Fitting a nanobody to a thioredoxin family protein

A tryptophan sits in a loop on this target, a thioredoxin family protein from Isosphaeraceae, offering a binder a broad aromatic surface. The site also takes in neighboring loops, a helical stretch carrying both charges, and the start of the chain.

The target sequence: MTNPRPIPGWTPSTPEISGASIHDLAQRHPALAVHFWAPWNGHDPTMDRNIQPIRERFAGRVHFVSCNIDLAANDELARRCRIRNVPTLVVLVDGDPREPIVGCRGPDTLAAAIEVRLVSSESKRWRPFGTR

The starting nanobody: QVQLVESGGGSVQAGGSLRLSCAASGVTSRIRVMGWFRQAPGKQREFVAAINIGLGLIYYADSVKGRFTITRDNAKNTMYLQMDSLKPEDTAVYYCNAKLLITDTELEDYWGQGTQVTVSS

This is the structural model for those sequences.
Amino acid sequence: MTNPRPIPGWTPSTPEISGASIHDLAQRHPALAVHFWAPWNGHDPTMDRNIQPIRERFAGRVHFVSCNIDLAANDELARRCRIRNVPTLVVLVDGDPREPIVGCRGPDTLAAAIEVRLVSSESKRWRPFGTR
Amino acid sequence: QVQLVESGGGSVQAGGSLRLSCAASGVTSRIRVMGWFRQAPGKQREFVAAINIGLGLIYYADSVKGRFTITRDNAKNTMYLQMDSLKPEDTAVYYCNAKLLITDTELEDYWGQGTQVTVSS
């Protein structure tokens, strides 16, 4: 079984962000879902396709964006979100990164994982980056 | 501004091992990602393994997980690919790749000339 080949020139369908802009973005959007991706990873296109049907389900609640881990500008955000692999989706609530959703997930599984990160109030296992 | 020289390719029987090396020279301090790609005759180039140097992350294609190990010697600016349990489908030209930081948001690809790996059954 071979790994899916990277698609030349492919980028995610959600807006690309810079780690430098995350603070301002988090002020405008109380909940963010950041898809961490890399151009060489053949699983990121599948993850992006799985994100598309759930964007409508979360419209008005979660703003979906993408972050390329190969770019140095994104290193601080990736470290704060404790990125260990791609694809990974990280939900930020009021700028506070929740536990990463690691690996390519089907739409229903992904949506359920996002819901858990949105409503959990028992403990924050992850430190918020950049407090206001 | 980086030169990449692969070595260590050759012929081996199925189940054997090879270790590829990629020596980098030039402006190596700008390297953000180093990796291996391979291309079999008549097929498209495919990803094998990579090291994101800035984040310290290592990635493998599913087809090589558990069999291949990528490492880097920072002092020698050399990346290695240890290939164990080789199969005939691993036969390909293996290319070293480096992505150099041009700006915070731009990378430039550099490629080696390739080294042949042939696995016979």

Numbering runs sequentially along each chain rather than following an antibody scheme, so that tryptophan is the target's W40. Every structure and outcome here is a model's prediction, not a measurement. Each round mutates the best nanobody so far, which I call the template.

Round one tries R32K, V33H and G54D. In CDR1, R32 lies against target A72 and forms a salt bridge with D75, while V33 touches target D70. In CDR2, G54 hydrogen-bonds through its backbone to target R79. Checked in silico, the trio looks like a major downgrade. The model cannot place the variant reliably, so there are no new contacts to read and no single mutation to blame.

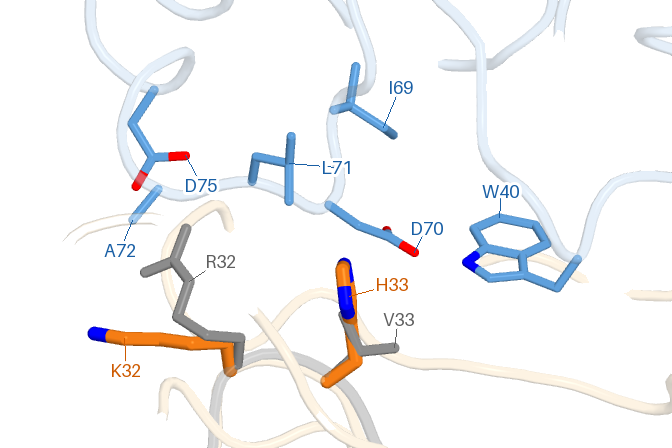
R32K and V33H overlaid on the template's pose near target D70, A72 and D75, with old side chains gray, new ones orange and target residues blue. Dashes in these pictures mark polar contacts in a single prediction; the discussion ignores those that don't recur across predictions.

Round two combines R32A and V33N with L107R, which replaces a CDR3 leucine resting on target D70 and L71. I'd call this a heavy loser for predicted binding. Again no dependable pose emerges. Alanine cannot form a salt bridge with D75, which may be part of the cost.

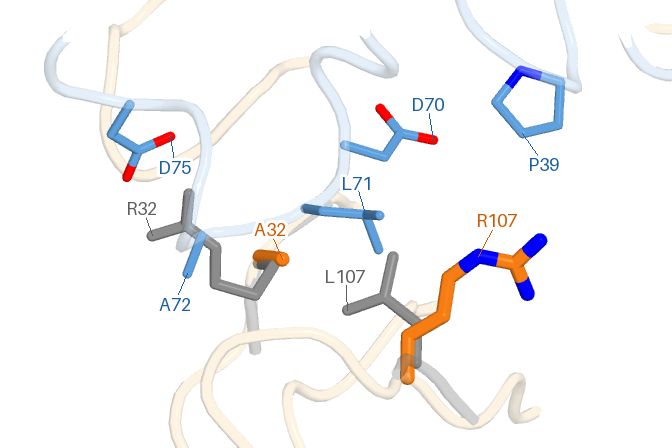
L107R and R32A overlaid on the template's pose near target D70, L71, A72 and D75.

Round three brings L55Y, Y59N and L107S. In CDR2, L55 lies along the target helix at D75, A78 and R79, and Y59 touches target W40, I69, N85 and V86. L107 covers target D70 and L71. Engineered into the template, these mutations sharply loosen predicted binding. The placement is uncertain, but swapping two large side chains for small polar ones plausibly gives up buried surface.

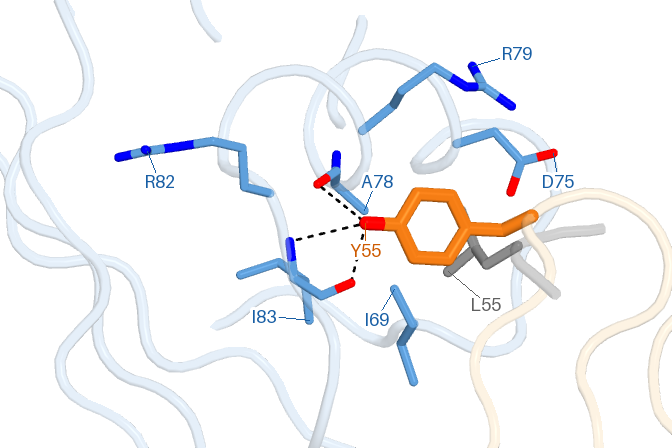
L55Y beside target D75, A78 and R79.

Round four makes Y59I alone, replacing the tyrosine that spans target W40, I69, N85 and V86. We'd expect this variant to bind more strongly than the template. Isoleucine keeps W40 and N85 but loses the other contacts, so added reach doesn't explain the gain. Perhaps this pocket has little use for tyrosine's hydroxyl. Y59I joins the template.

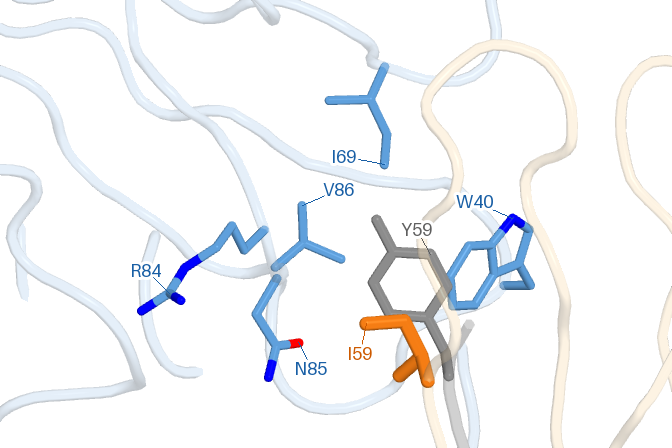
Y59I among target W40, I69, N85 and V86.

Round five tests V33K, G54Q and I59S. V33 now only grazes target W40 and D70, G54 bonds to target R79, and I59 leans on target W40 and N85. Judged against the template, the modelled hold is far looser. No trustworthy pose comes out, though I suspect serine offers the tryptophan too little nonpolar surface.

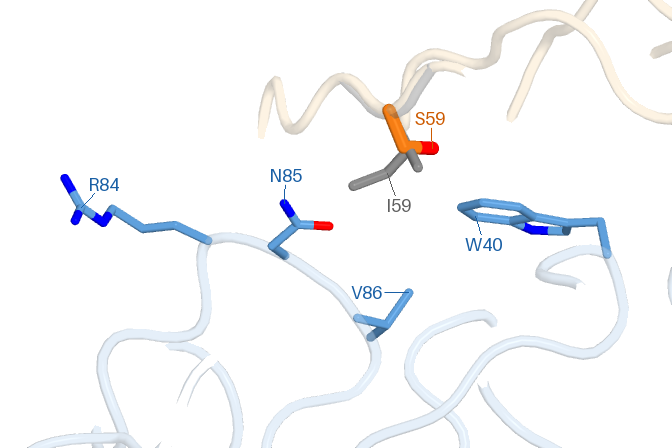
I59S overlaid on the template's pose near target W40 and N85.

Round six applies V33Q, N52H and L107Y. V33 brushes target W40 and D70, N52 in CDR2 hydrogen-bonds to the backbone of target I69, and L107 sits on target D70 and L71. In silico, this looks like a steep downgrade. Yet Q33 meets W40, and H52 and Y107 keep their predecessors' contacts. The binder's K99 even gains a salt bridge with target D70, while its A50 leaves W40. These contacts don't account for so large a drop.

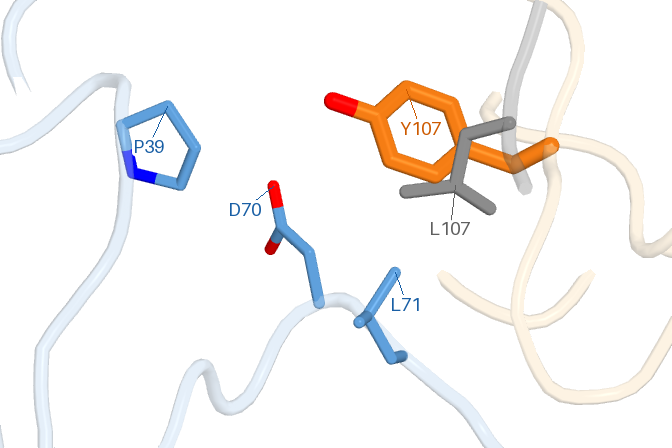
L107Y beside target P39, D70 and L71.

Round seven changes CDR2 with N52D, G54S and L55F. N52 bonds to the backbone of target I69, G54 bonds to target R79, and L55 fits against target I69, D75, A78 and R79. I'd call the set a big loser for computed binding, and its pose is unresolved. Aspartate lacks asparagine's side-chain hydrogen-bond donor, and glycine allows backbone shapes that serine resists, so either change could matter.

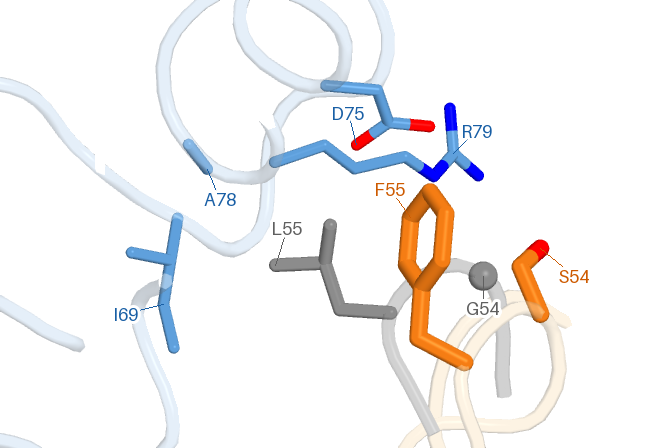
L55F and G54S overlaid on the template's pose near target I69, D75, A78 and R79.

Round eight introduces R32Y, N52W and L55Y. Besides its contacts with target A72 and D75, R32 now bonds to the target backbone at I69 and D70. N52 also bonds to I69, and L55 lies between I69 and the helix. Built into the template, the mutations greatly loosen predicted binding. The model finds no convincing arrangement, possibly because so many rings crowd one patch.

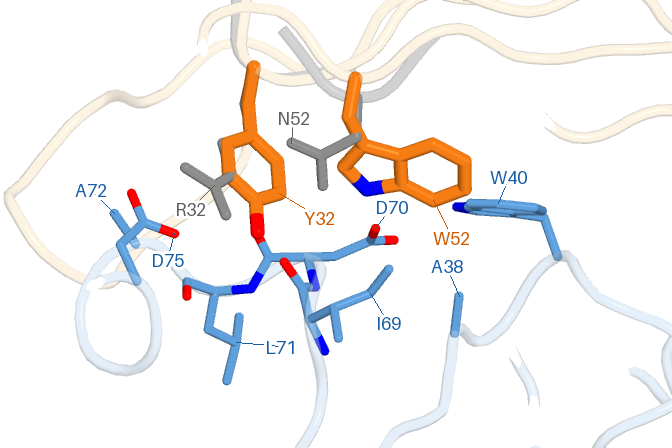
R32Y and N52W overlaid on the template's pose near target I69, D70, A72 and D75.

Round nine tries G54A, L55P and I59K, at the glycine bonded to target R79, the leucine on the target helix and the isoleucine on target W40 and N85. We'd expect binding far weaker than the template's. The pose is unreliable, so I can only guess that proline distorts CDR2 or that lysine's charge sits poorly by W40.

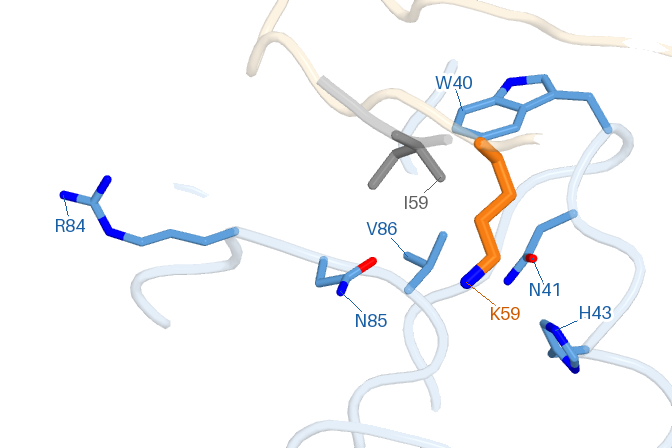
I59K near target W40, R84 and N85.

Round ten combines R30S, I59F and D109E. Neither R30 in CDR1 nor D109 in CDR3 has a steady contact, while I59 touches target W40 and N85. Against the template, the predicted hold is firmer. F59 keeps both partners and adds target I69, S30 stays unengaged, and E109 skims target N3. The binder's K99 gains a salt bridge with target D70, though its A50 and L57 lose target W40 and I83, respectively. Phenylalanine may supply tyrosine's reach without the hydroxyl, but the credit belongs to the set. All three mutations carry forward.

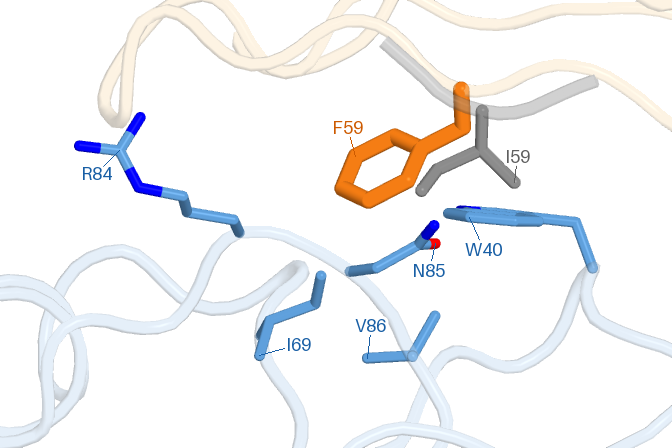
I59F among target W40, I69 and N85.

Round eleven alters CDR3 with K99E, L107V and E108K. K99 forms that salt bridge with target D70, L107 rests on target D70 and L71, and E108 lightly touches target P4. Checked in silico, this looks like an upgrade. E99 now sits against D70, negative beside negative, V107 keeps only L71, and K108 has no steady partner. The binder's R32 also loses its bond to target I69. The contacts don't explain the gain, but all three mutations enter the template.

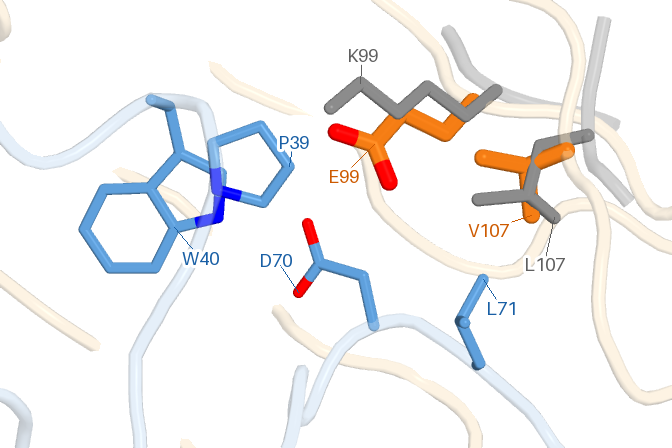
K99E and L107V near target W40, D70 and L71.

Round twelve makes R32D alone. The arginine bonds to the backbone of target D70, lies on A72 and pairs with D75. I'd call R32D a severe loser for predicted binding, and the model cannot settle on a pose. The likely reason is that a short acid can't replace arginine's reach or hydrogen-bond donors, and brings negative charge to an already acidic patch.

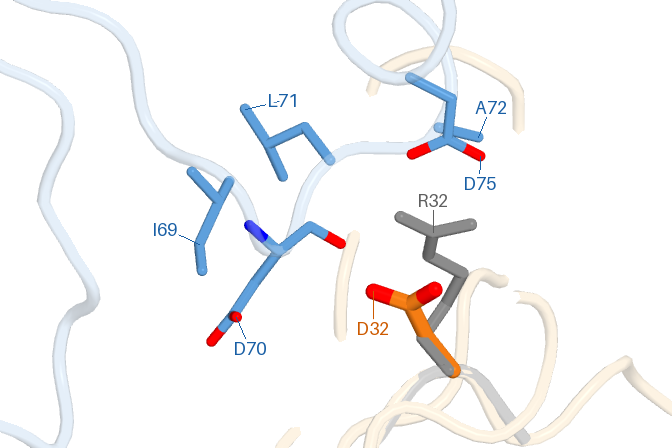
R32D overlaid on the template's pose near target D70, A72 and D75.

Round thirteen tests L57I, L101F and E109T. L57 in CDR2 leans on target R84, L101 in CDR3 grazes target A72, and E109 now forms a salt bridge with target R5. Engineered into the template, these loosen modelled binding. I57 keeps R84 and F101 settles onto A72, but the binder's D104 stops packing there and T109 has no steady contact. Losing the bridge to R5 may contribute.

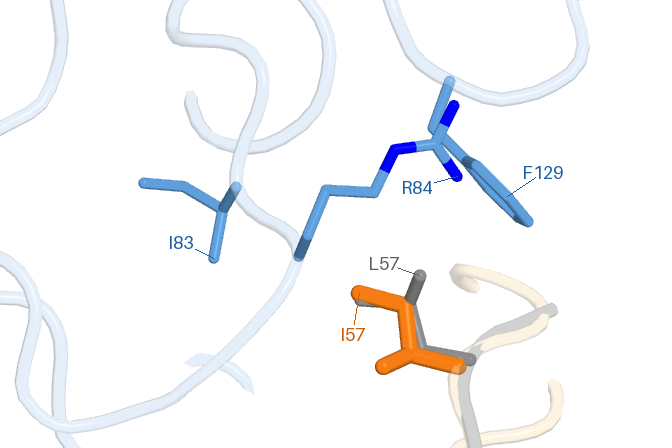
L57I beside target I83 and R84.

Round fourteen brings R32S, L55I and E109S. R32 engages target D70, A72 and D75, L55 lines target D75, A78 and R79, and E109 pairs with target R5. We'd expect much weaker binding than the template's. S32 retains only the bond to D70's backbone, I55 touches I69 and D75 but leaves A78 and R79, and S109 loses R5. The lost salt bridges and helix coverage probably outweigh firmer contact between the binder's L101 and target A72.

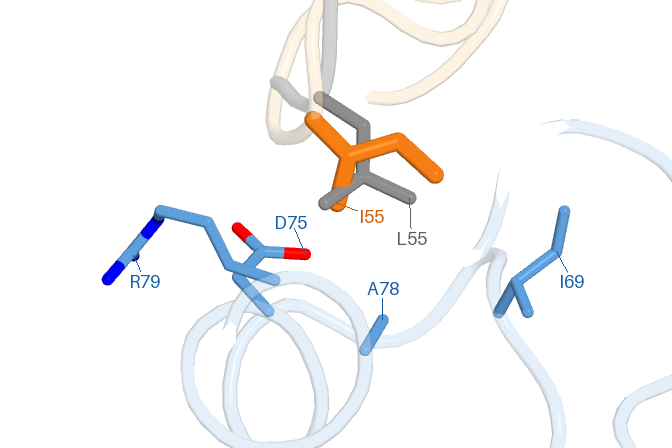
L55I near target I69, D75, A78 and R79.

Round fifteen tries V33A, F59L and D104G. V33 touches target D70, F59 contacts target W40, I69 and N85, and D104 in CDR3 packs and bonds backbone to backbone with target A72 and A73. Judged against the template, the computed hold is far looser, with no credible pose. Glycine might make CDR3 too flexible, but the three effects can't be separated.

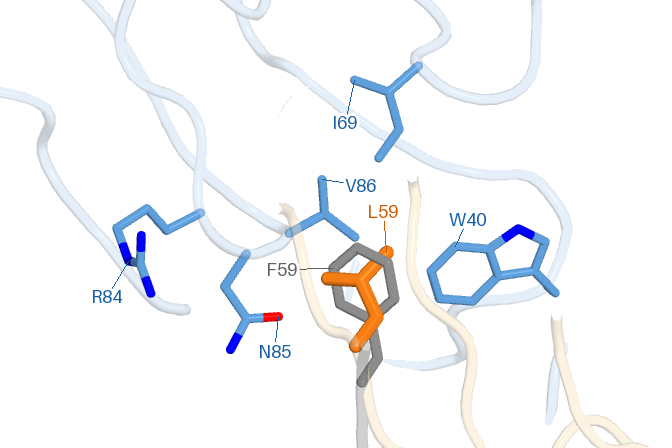
F59L near target W40, I69 and N85.

The best design is therefore the template from round eleven, carrying R30S, Y59F, K99E, L107V, E108K and D109E relative to the start. Its predicted binding is far better than the starting nanobody's, and its interface is modelled with confidence.

The final sequence: QVQLVESGGGSVQAGGSLRLSCAASGVTSSIRVMGWFRQAPGKQREFVAAINIGLGLIFYADSVKGRFTITRDNAKNTMYLQMDSLKPEDTAVYYCNAELLITDTEVKEYWGQGTQVTVSS

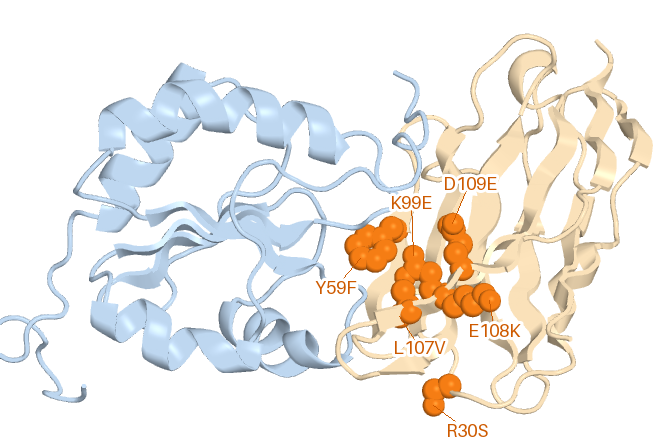
The whole final complex, with the target pale blue, the binder pale orange and side chains that differ from the start as orange spheres.

So what does this target want? The predictions favor arginine at binder position 32, facing target D70 and D75, and a hydrophobic side chain at 59 against target W40. Isoleucine improves on tyrosine there, and phenylalanine features in the best design. These are the only positions tested alone.

With less certainty, the predictions favor keeping the binder's N52 and G54 for hydrogen bonds to target I69 and R79, L55 along the helix, a small hydrophobic V33 by target D70, and D104 against target A72 and A73. They also lean toward valine at 107 on target L71 and glutamate at 109 for target R5. The binder's framework completes the interface, with F37 and F47 on target W40, and Q44, R45 and W111 meeting the start of the target chain.

The clearest thing to avoid is an acid at binder position 32. Polar or charged residues at 59, rings at 52 or 55, and any replacement for G54 appear only in combinations predicted to bind much more weakly, so treat them as suspects rather than proven causes.